# Minibinder design review: an SCP2 sterol-binding domain

The target is the SCP2 sterol-binding domain-containing protein from an Anaerolineales bacterium.

Target sequence: MAFFRTTKQLYVVVEQLFFRIMEEDARAGEAMASSRMLVHMQTTEPEGLIVINGRVQPVRFLFGVNESSPDLQVTLSGDALHQILLGELGLRQAMSLKQLQVKGPIFKMMLLLPLFQHTQRIYPTILREQGLR

Starting binder: MEKSLAEQLKKAFKSYFINHPDDAIEAVEIAAYMYENHDDEDSKEVAQAVVDTIKSYTKNPAKVFEKAYSKIPDDDEDGKKVLKKMLKELKQ

The two are predicted to dock like this:
Amino acid sequence: MAFFRTTKQLYVVVEQLFFRIMEEDARAGEAMASSRMLVHMQTTEPEGLIVINGRVQPVRFLFGVNESSPDLQVTLSGDALHQILLGELGLRQAMSLKQLQVKGPIFKMMLLLPLFQHTQRIYPTILREQGLR
Amino acid sequence: MEKSLAEQLKKAFKSYFINHPDDAIEAVEIAAYMYENHDDEDSKEVAQAVVDTIKSYTKNPAKVFEKAYSKIPDDDEDGKKVLKKMLKELKQ
Repeated sequence: MAFFRTTKQLYVVVEQLFFRIMEEDARAGEAMASSRMLVHMQTTEPEGLIVINGRVQPVRFLFGVNESSPDLQVTLSGDALHQILLGELGLRQAMSLKQLQVKGPIFKMMLLLPLFQHTQRIYPTILREQGLR
Repeated sequence: MEKSLAEQLKKAFKSYFINHPDDAIEAVEIAAYMYENHDDEDSKEVAQAVVDTIKSYTKNPAKVFEKAYSKIPDDDEDGKKVLKKMLKELKQ
């Protein structure tokens, strides 16, 4: 059975991550907005769509709503996302194994890497808060 | 003229690498992947910016690259070659 049992559970966890990081790192919104990227994160097991819209200020996060063509499309399973956020599956390893597939100008993803690494540090706390340890 | 990708990366990485040296290791892994798999000028510029940023903002740059190298799977020979090349450039 997949770690995230429902799409709603996945969305709640990711939403809490985004809120926490935006709260803790004042530069996160500026980094996302200055990137001017719209990112689609398409998940499987559970099926979901998470949209990170850095084309607007403040950055918008949408769940289950397909909005605009993305600059980057990221595809991964819920289990891969979980392992990546725990730091148990590295980003390079995930891409090499095709457990994380990225379409678009992948070099721009590096602009958001420090923000992503911050989310990895708070992820276990969010899991505990959601009762998903 | 827009800021170069290298300048944008330097700004984005500065505070994170100073405070979180393990993050630099992953940045090297990803930069090597991009250089290995995306042989264009933007991917090369990104790889060089990561090397330059790590040299400027980490205490022991060689250790960062050596740890990243140790994380490359044994069967990923292209990744190992790219990291060895980046490590040699770091020591010049």

All structures and binding outcomes here are computed predictions, not measurements.

## Round 1: p.Tyr16Met/p.Ile30Leu/p.Met34Leu

With p.Tyr16Met/p.Ile30Leu/p.Met34Leu, computed binding goes up from the start, making this the running best. On binder helix 1, Met16 keeps the tyrosine's contact with target Pro114 but gives up its hydrogen bond to Asp25. On helix 2, Leu30 exchanges target Leu91 for Met109, and Leu34 adds target Ile106. Leucine may fit this nonpolar patch better, though the three effects cannot be separated.

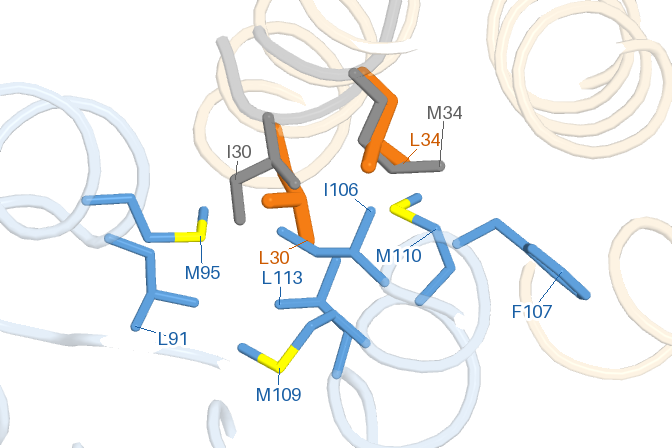
Binder p.Ile30Leu/p.Met34Leu, old side chains gray and new ones orange, with target residues including Ile106, Phe107, Met109 and Met110 in blue. The close-ups each come from a single predicted structure, whose polar contacts are dashed; the description keeps to bonds found in a majority of the models.

## Round 2: p.Gln8His/p.Leu34Phe

The pair p.Gln8His/p.Leu34Phe sends computed binding sharply down and is dropped. In the running best, binder Gln8 grazes target Ser35, while binder Leu34 sits against target Ile106, Phe107 and Met110. The mutant cannot be placed reliably on the target, so crowding by the larger ring is only a guess.

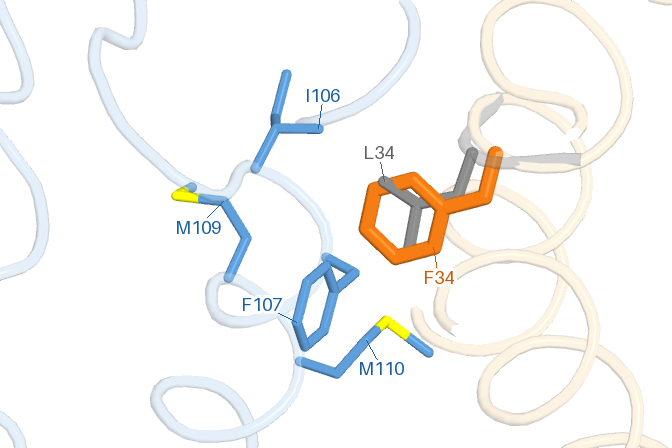
Binder p.Leu34Phe with target Ile106, Phe107, Met109 and Met110.

## Round 3: p.Asp23Gln/p.Ser43Asn

Computed binding goes down with p.Asp23Gln/p.Ser43Asn, and the running best stands. Asp23, on binder helix 2, forms a salt bridge with target Arg121. Neutral glutamine still hydrogen-bonds to target Gln117 but cannot replace that charge pair, which probably explains the loss. Position 43, on binder helix 3, only brushes target Phe107 with either side chain.

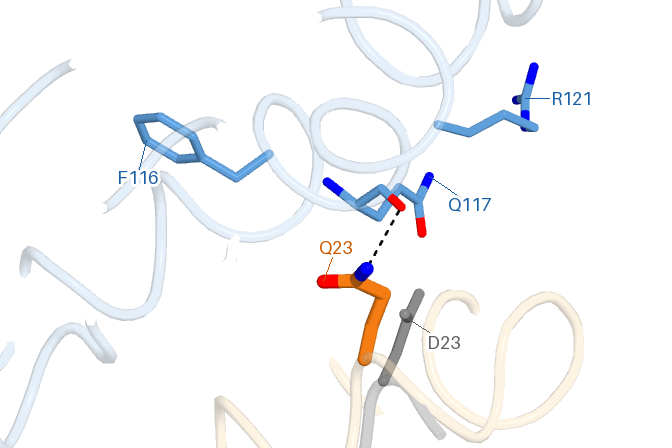
Binder p.Asp23Gln with target Phe116, Gln117 and Arg121.

## Round 4: p.Leu5Phe/p.Leu34Phe

After p.Leu5Phe/p.Leu34Phe, computed binding goes down, so the pair is set aside. On binder helix 1, Phe5 extends the leucine's contact with target Phe107 to Met110 and Leu111, while binder Phe34 keeps the same partners as before. However, binder Leu9 loses target Leu111, and binder Asp42 loses target Phe107. Two added rings around one patch may displace their neighbours.

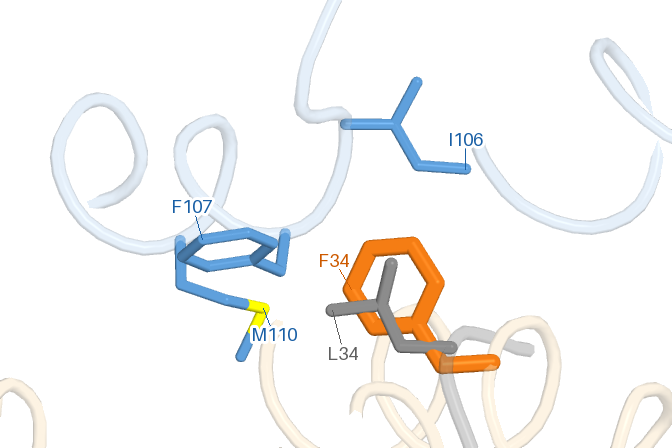
Binder p.Leu34Phe with target Ile106, Phe107 and Met110.

## Round 5: p.Leu5Phe/p.Phe13Tyr

Combining p.Leu5Phe/p.Phe13Tyr takes computed binding up, and both are carried forward. Binder Phe5 reaches target Lys108 and Leu111 as well as Phe107. Further along helix 1, Tyr13 retains the ring's contacts with target Met110, Leu113 and Pro114 and adds a hydrogen bond to the Met110 backbone. Either mutation could help, and the contrast with round 4 suggests that binder Phe34 is the liability there.

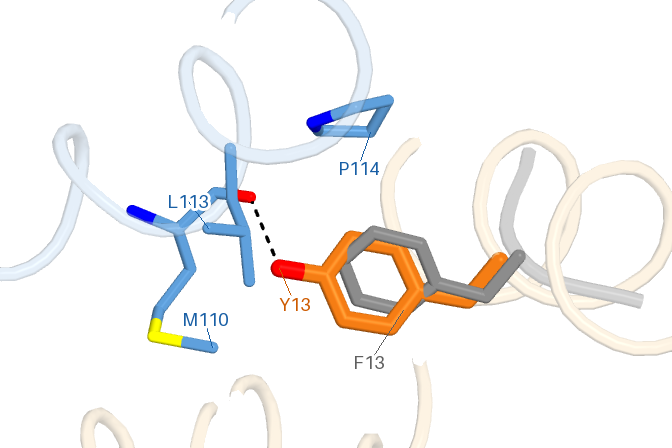
Binder p.Phe13Tyr with target Met110, Leu113 and Pro114.

## Round 6: p.Tyr33Met

On its own, p.Tyr33Met brings computed binding down, so tyrosine stays. Both side chains reach from binder helix 2 to target Arg92 and Met95, but in the mutant binder Leu30 loses touch with Met95. A broad, rigid ring plausibly supports these long target side chains better than flexible methionine does.

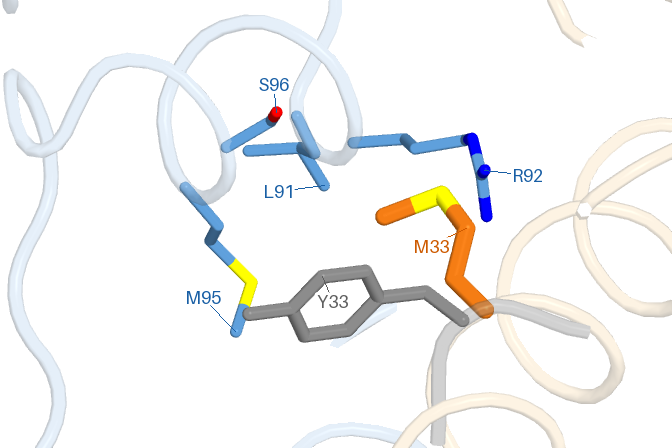
Binder p.Tyr33Met with target Leu91, Arg92, Met95 and Ser96.

## Round 7: p.Ser4Asn

Computed binding goes up with p.Ser4Asn, which joins the running best. Near the start of binder helix 1, serine has no lasting target contact, whereas asparagine hydrogen-bonds to the backbone of target Ser34. The gain belongs to this mutation alone, probably because the longer side chain spans a gap that serine cannot.

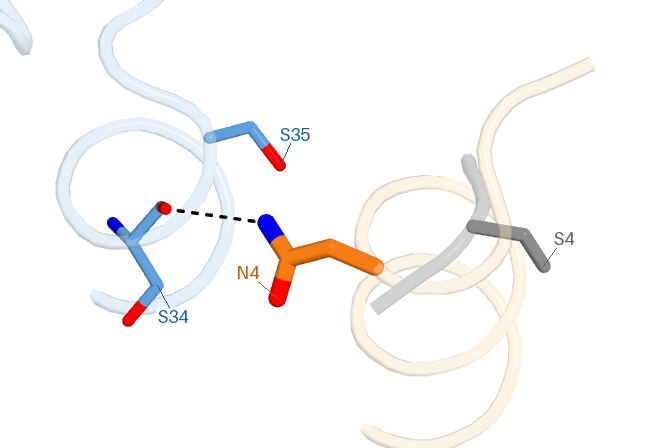
Binder p.Ser4Asn with target Ser34 and Ser35.

## Round 8: p.Leu9His/p.Val50Phe

With p.Leu9His/p.Val50Phe, computed binding goes far down, and neither is kept. Leu9, on binder helix 1, lies against target Met110 and Leu111; histidine holds only Leu111. On binder helix 3, Phe50 presses on target Met110, which valine merely skims. A polar ring in a greasy patch, excess bulk, or both may be responsible. New salt bridges to target Arg92 do not compensate.

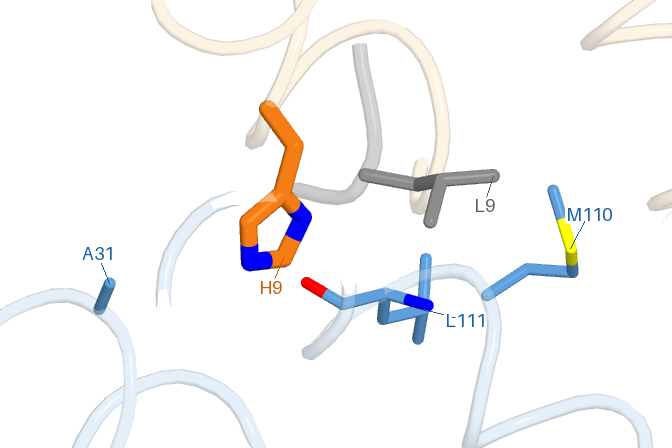
Binder p.Leu9His with target Ala31, Met110 and Leu111.

## Round 9: p.Phe5Leu/p.Met16Gln

The mutations p.Phe5Leu/p.Met16Gln move computed binding down and are discarded. Returning binder position 5 to leucine removes its contact with target Lys108. Binder Gln16 stays against target Pro114 and gains a hydrogen bond to Gln117. That bond seems too little to repay a smaller side chain at one position and a more polar one at the other.

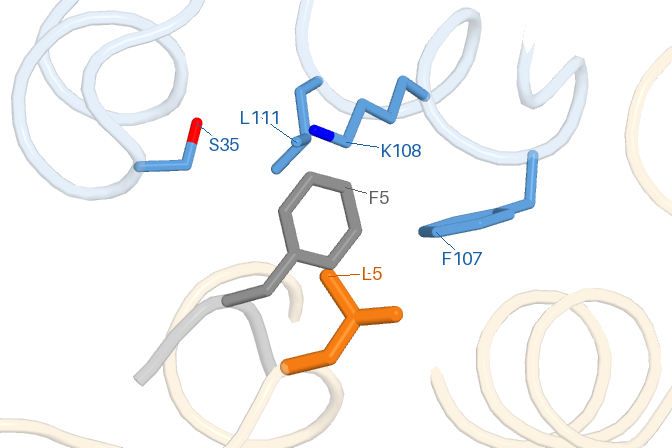
Binder p.Phe5Leu with target Ser35, Phe107, Lys108 and Leu111.

## Round 10: p.Leu9Ile/p.Asp42Ala

Computed binding goes down under p.Leu9Ile/p.Asp42Ala, leaving the running best in place. Binder position 9 still meets target Met110 and Leu111, and position 42, on helix 3, still meets target Phe107. Although binder Met1 and Tyr33 lose contacts, the interface offers no clear explanation. Isoleucine branches close to the backbone and may suit this helical site less well.

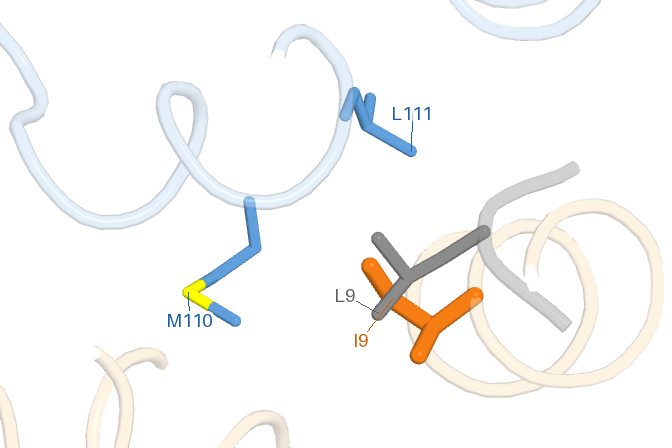
Binder p.Leu9Ile with target Met110 and Leu111.

## Round 11: p.Glu29Asp/p.Ala49Ile

Introducing p.Glu29Asp/p.Ala49Ile moves computed binding up, and both are retained. On binder helix 2, Glu29 hardly engages target Arg92, but Asp29 rests against it and forms a salt bridge. The shorter side chain may position the same charge better. Binder position 49 makes no consistent target contact before or after, so any contribution is probably through the binder's own fold.

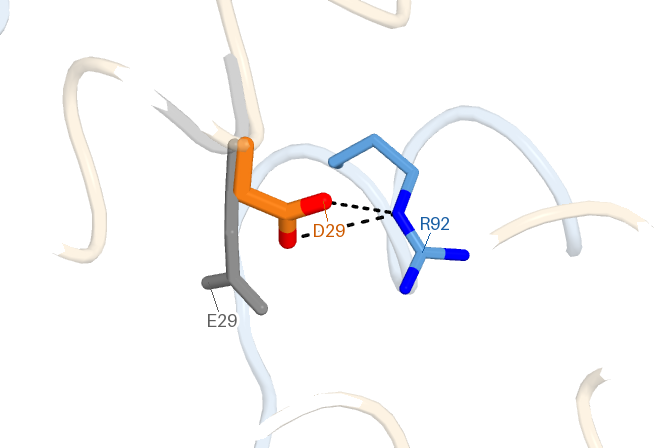
Binder p.Glu29Asp with target Arg92.

## Round 12: p.Asn4Arg/p.Gln8Asn

After p.Asn4Arg/p.Gln8Asn, computed binding stays about level, and the running best is unchanged. Binder Arg4 loses the hydrogen bond to the target Ser34 backbone and only skims Ser34 and Arg36. Binder Asn8 gives up target Ala31 but hydrogen-bonds to Ser35. The lost and gained bonds may roughly cancel.

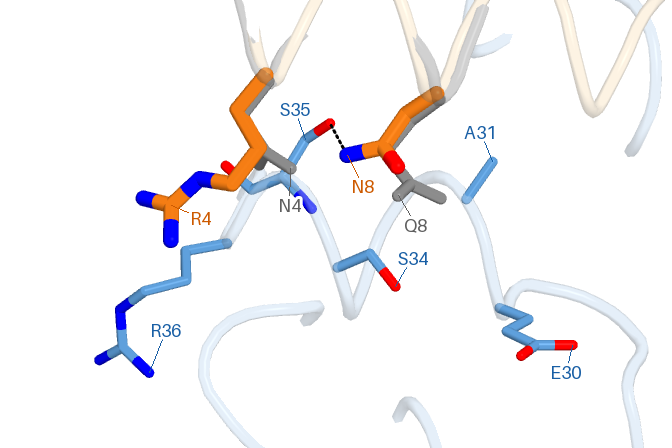
Binder p.Asn4Arg/p.Gln8Asn with target Ala31, Ser34, Ser35 and Arg36.

## Round 13: p.Ala12Asp/p.Tyr13Ala

Computed binding goes steeply down with p.Ala12Asp/p.Tyr13Ala, and both are rejected. Binder Ala13 loses the tyrosine's packing against target Met110 and Pro114, along with its hydrogen bond. Binder Asp12 puts a charge against target Pro114, where alanine makes only glancing contact. Removing nonpolar bulk and partly burying a carboxylate could each be costly. Binder Asn4 also loses its hydrogen bond, suggesting that helix 1 shifts.

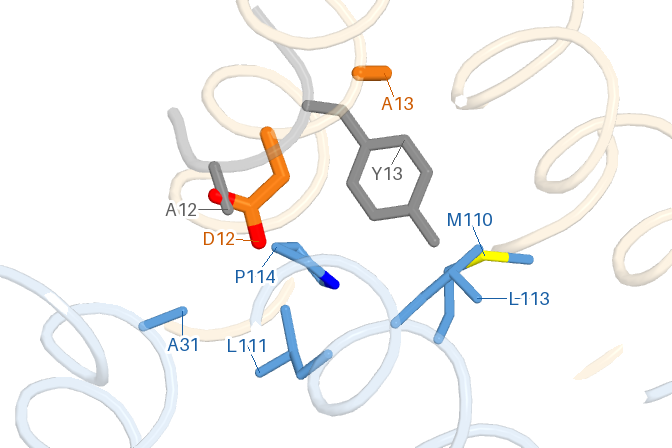
Binder p.Ala12Asp/p.Tyr13Ala with target Met110, Leu111, Leu113 and Pro114.

## Round 14: p.Leu9Ala/p.His20Arg

The pair p.Leu9Ala/p.His20Arg drives computed binding far down and is not adopted. Binder Ala9 loses target Met110 and scarcely reaches Leu111. In the loop after binder helix 1, His20 lies against target Arg121; arginine there brings two positive charges together, and binder Asp23 loses its salt bridge to Arg121. Lost packing and repulsion are both plausible causes.

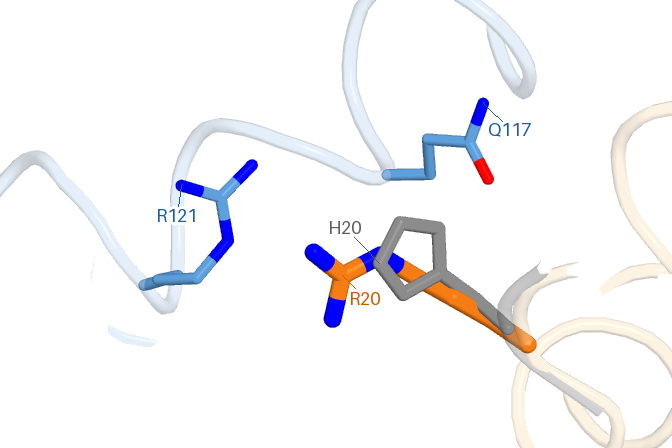
Binder p.His20Arg with target Gln117 and Arg121.

## Round 15: p.Tyr13Leu/p.Gly79Ala

With p.Tyr13Leu/p.Gly79Ala, computed binding goes up, giving a new running best. Binder Leu13 stays against target Met110 but loses the backbone hydrogen bond and the Pro114 contact, while binder Met16 gains target Leu113. Position 79, on binder helix 5, remains marginal to target Arg92. These contacts do not readily explain the gain. Leucine may let its neighbours settle, or alanine may stabilize its helix better than glycine.

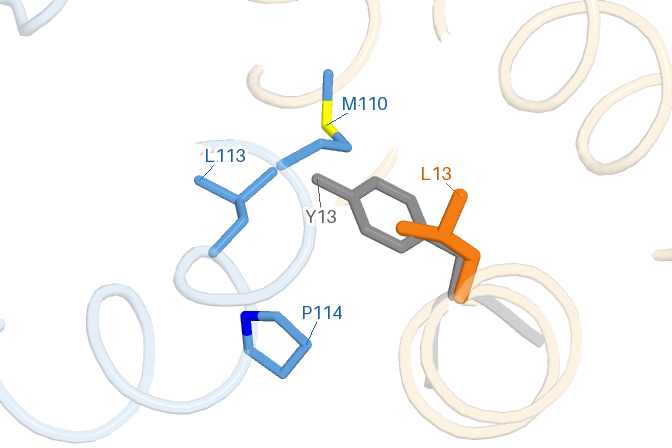
Binder p.Tyr13Leu with target Met110, Leu113 and Pro114.

## Round 16: p.Tyr33Val

The single mutation p.Tyr33Val takes computed binding sharply down and is dropped. Binder Tyr33 lies against target Arg92 and Met95, but the valine variant yields no trustworthy complex to compare. Short, branched valine probably cannot cover the same surface, which would fit the milder loss with the longer methionine in round 6.

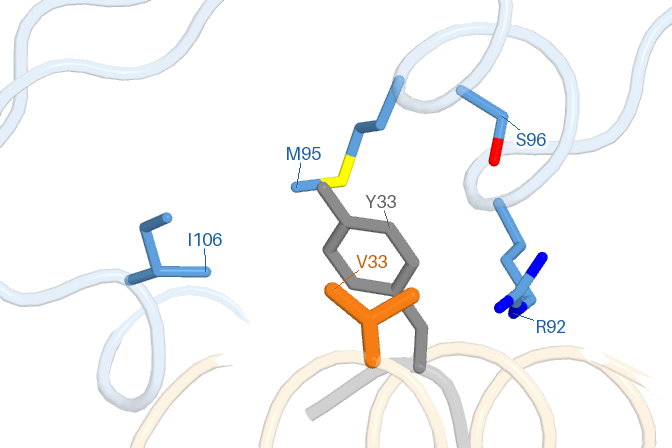
Binder p.Tyr33Val with target Arg92, Met95, Ser96 and Ile106.

## Round 17: p.Asp22Asn/p.Asp23Gln

Under p.Asp22Asn/p.Asp23Gln, computed binding goes a long way down, so both aspartates stay. Binder position 22 has no stable target contact in either form. Binder Gln23 gains a hydrogen bond to the target Leu113 backbone but loses the Arg121 salt bridge, and binder Leu13 slips off target Met110. As in round 3, the missing charge pair is a likely cause, perhaps compounded here by neutralizing its neighbour.

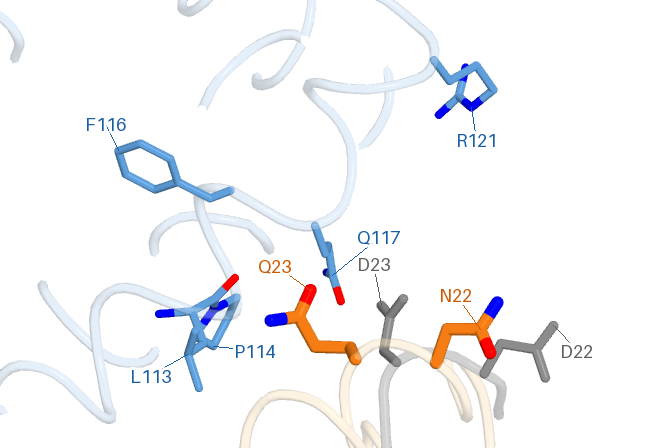
Binder p.Asp22Asn/p.Asp23Gln with target Leu113, Gln117 and Arg121.

## The final design and what the target wants

The best design overall comes from round 15, with computed binding far above the start. Relative to the starting binder, it carries p.Ser4Asn/p.Leu5Phe/p.Phe13Leu/p.Tyr16Met/p.Glu29Asp/p.Ile30Leu/p.Met34Leu/p.Ala49Ile/p.Gly79Ala, and its interface is predicted with confidence.

Final binder: MEKNFAEQLKKALKSMFINHPDDAIEAVDLAAYLYENHDDEDSKEVAQIVVDTIKSYTKNPAKVFEKAYSKIPDDDEDAKKVLKKMLKELKQ

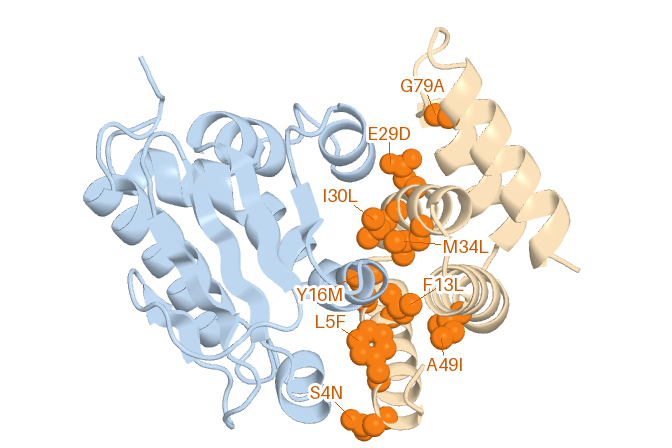
The final complex, with the target pale blue, the binder pale orange and side chains that differ from the start as orange spheres.

The predictions favor a nonpolar binder face over target Ile106, Phe107, Met110, Leu111, Leu113 and Pro114. The binder supplies it with Phe5, Leu9, Leu13 and Met16 on helix 1, Leu30 and Leu34 on helix 2, and Val46 and Val50 on helix 3. A ring appears to suit position 5, whereas leucine serves at 9, 13 and 34.

Around that face, they favor binder Asn4 for a hydrogen bond to the target Ser34 backbone, and binder Tyr33 against target Arg92 and Met95. These two preferences rest on single mutations; the others are inferred from combinations and contacts. The target's arginines pair with acidic binder residues, Arg121 with Asp23 and Arg92 with Asp29 and Asp76.

On the binder, the predictions argue against methionine or valine at 33. With less certainty about individual causes, they also disfavor replacing Leu9, putting aspartate at 12 or alanine at 13, adding positive charge at 20, neutralizing Asp23 and enlarging Leu34 to phenylalanine. An added hydrogen bond does not appear to make up for losing the salt bridge to target Arg121.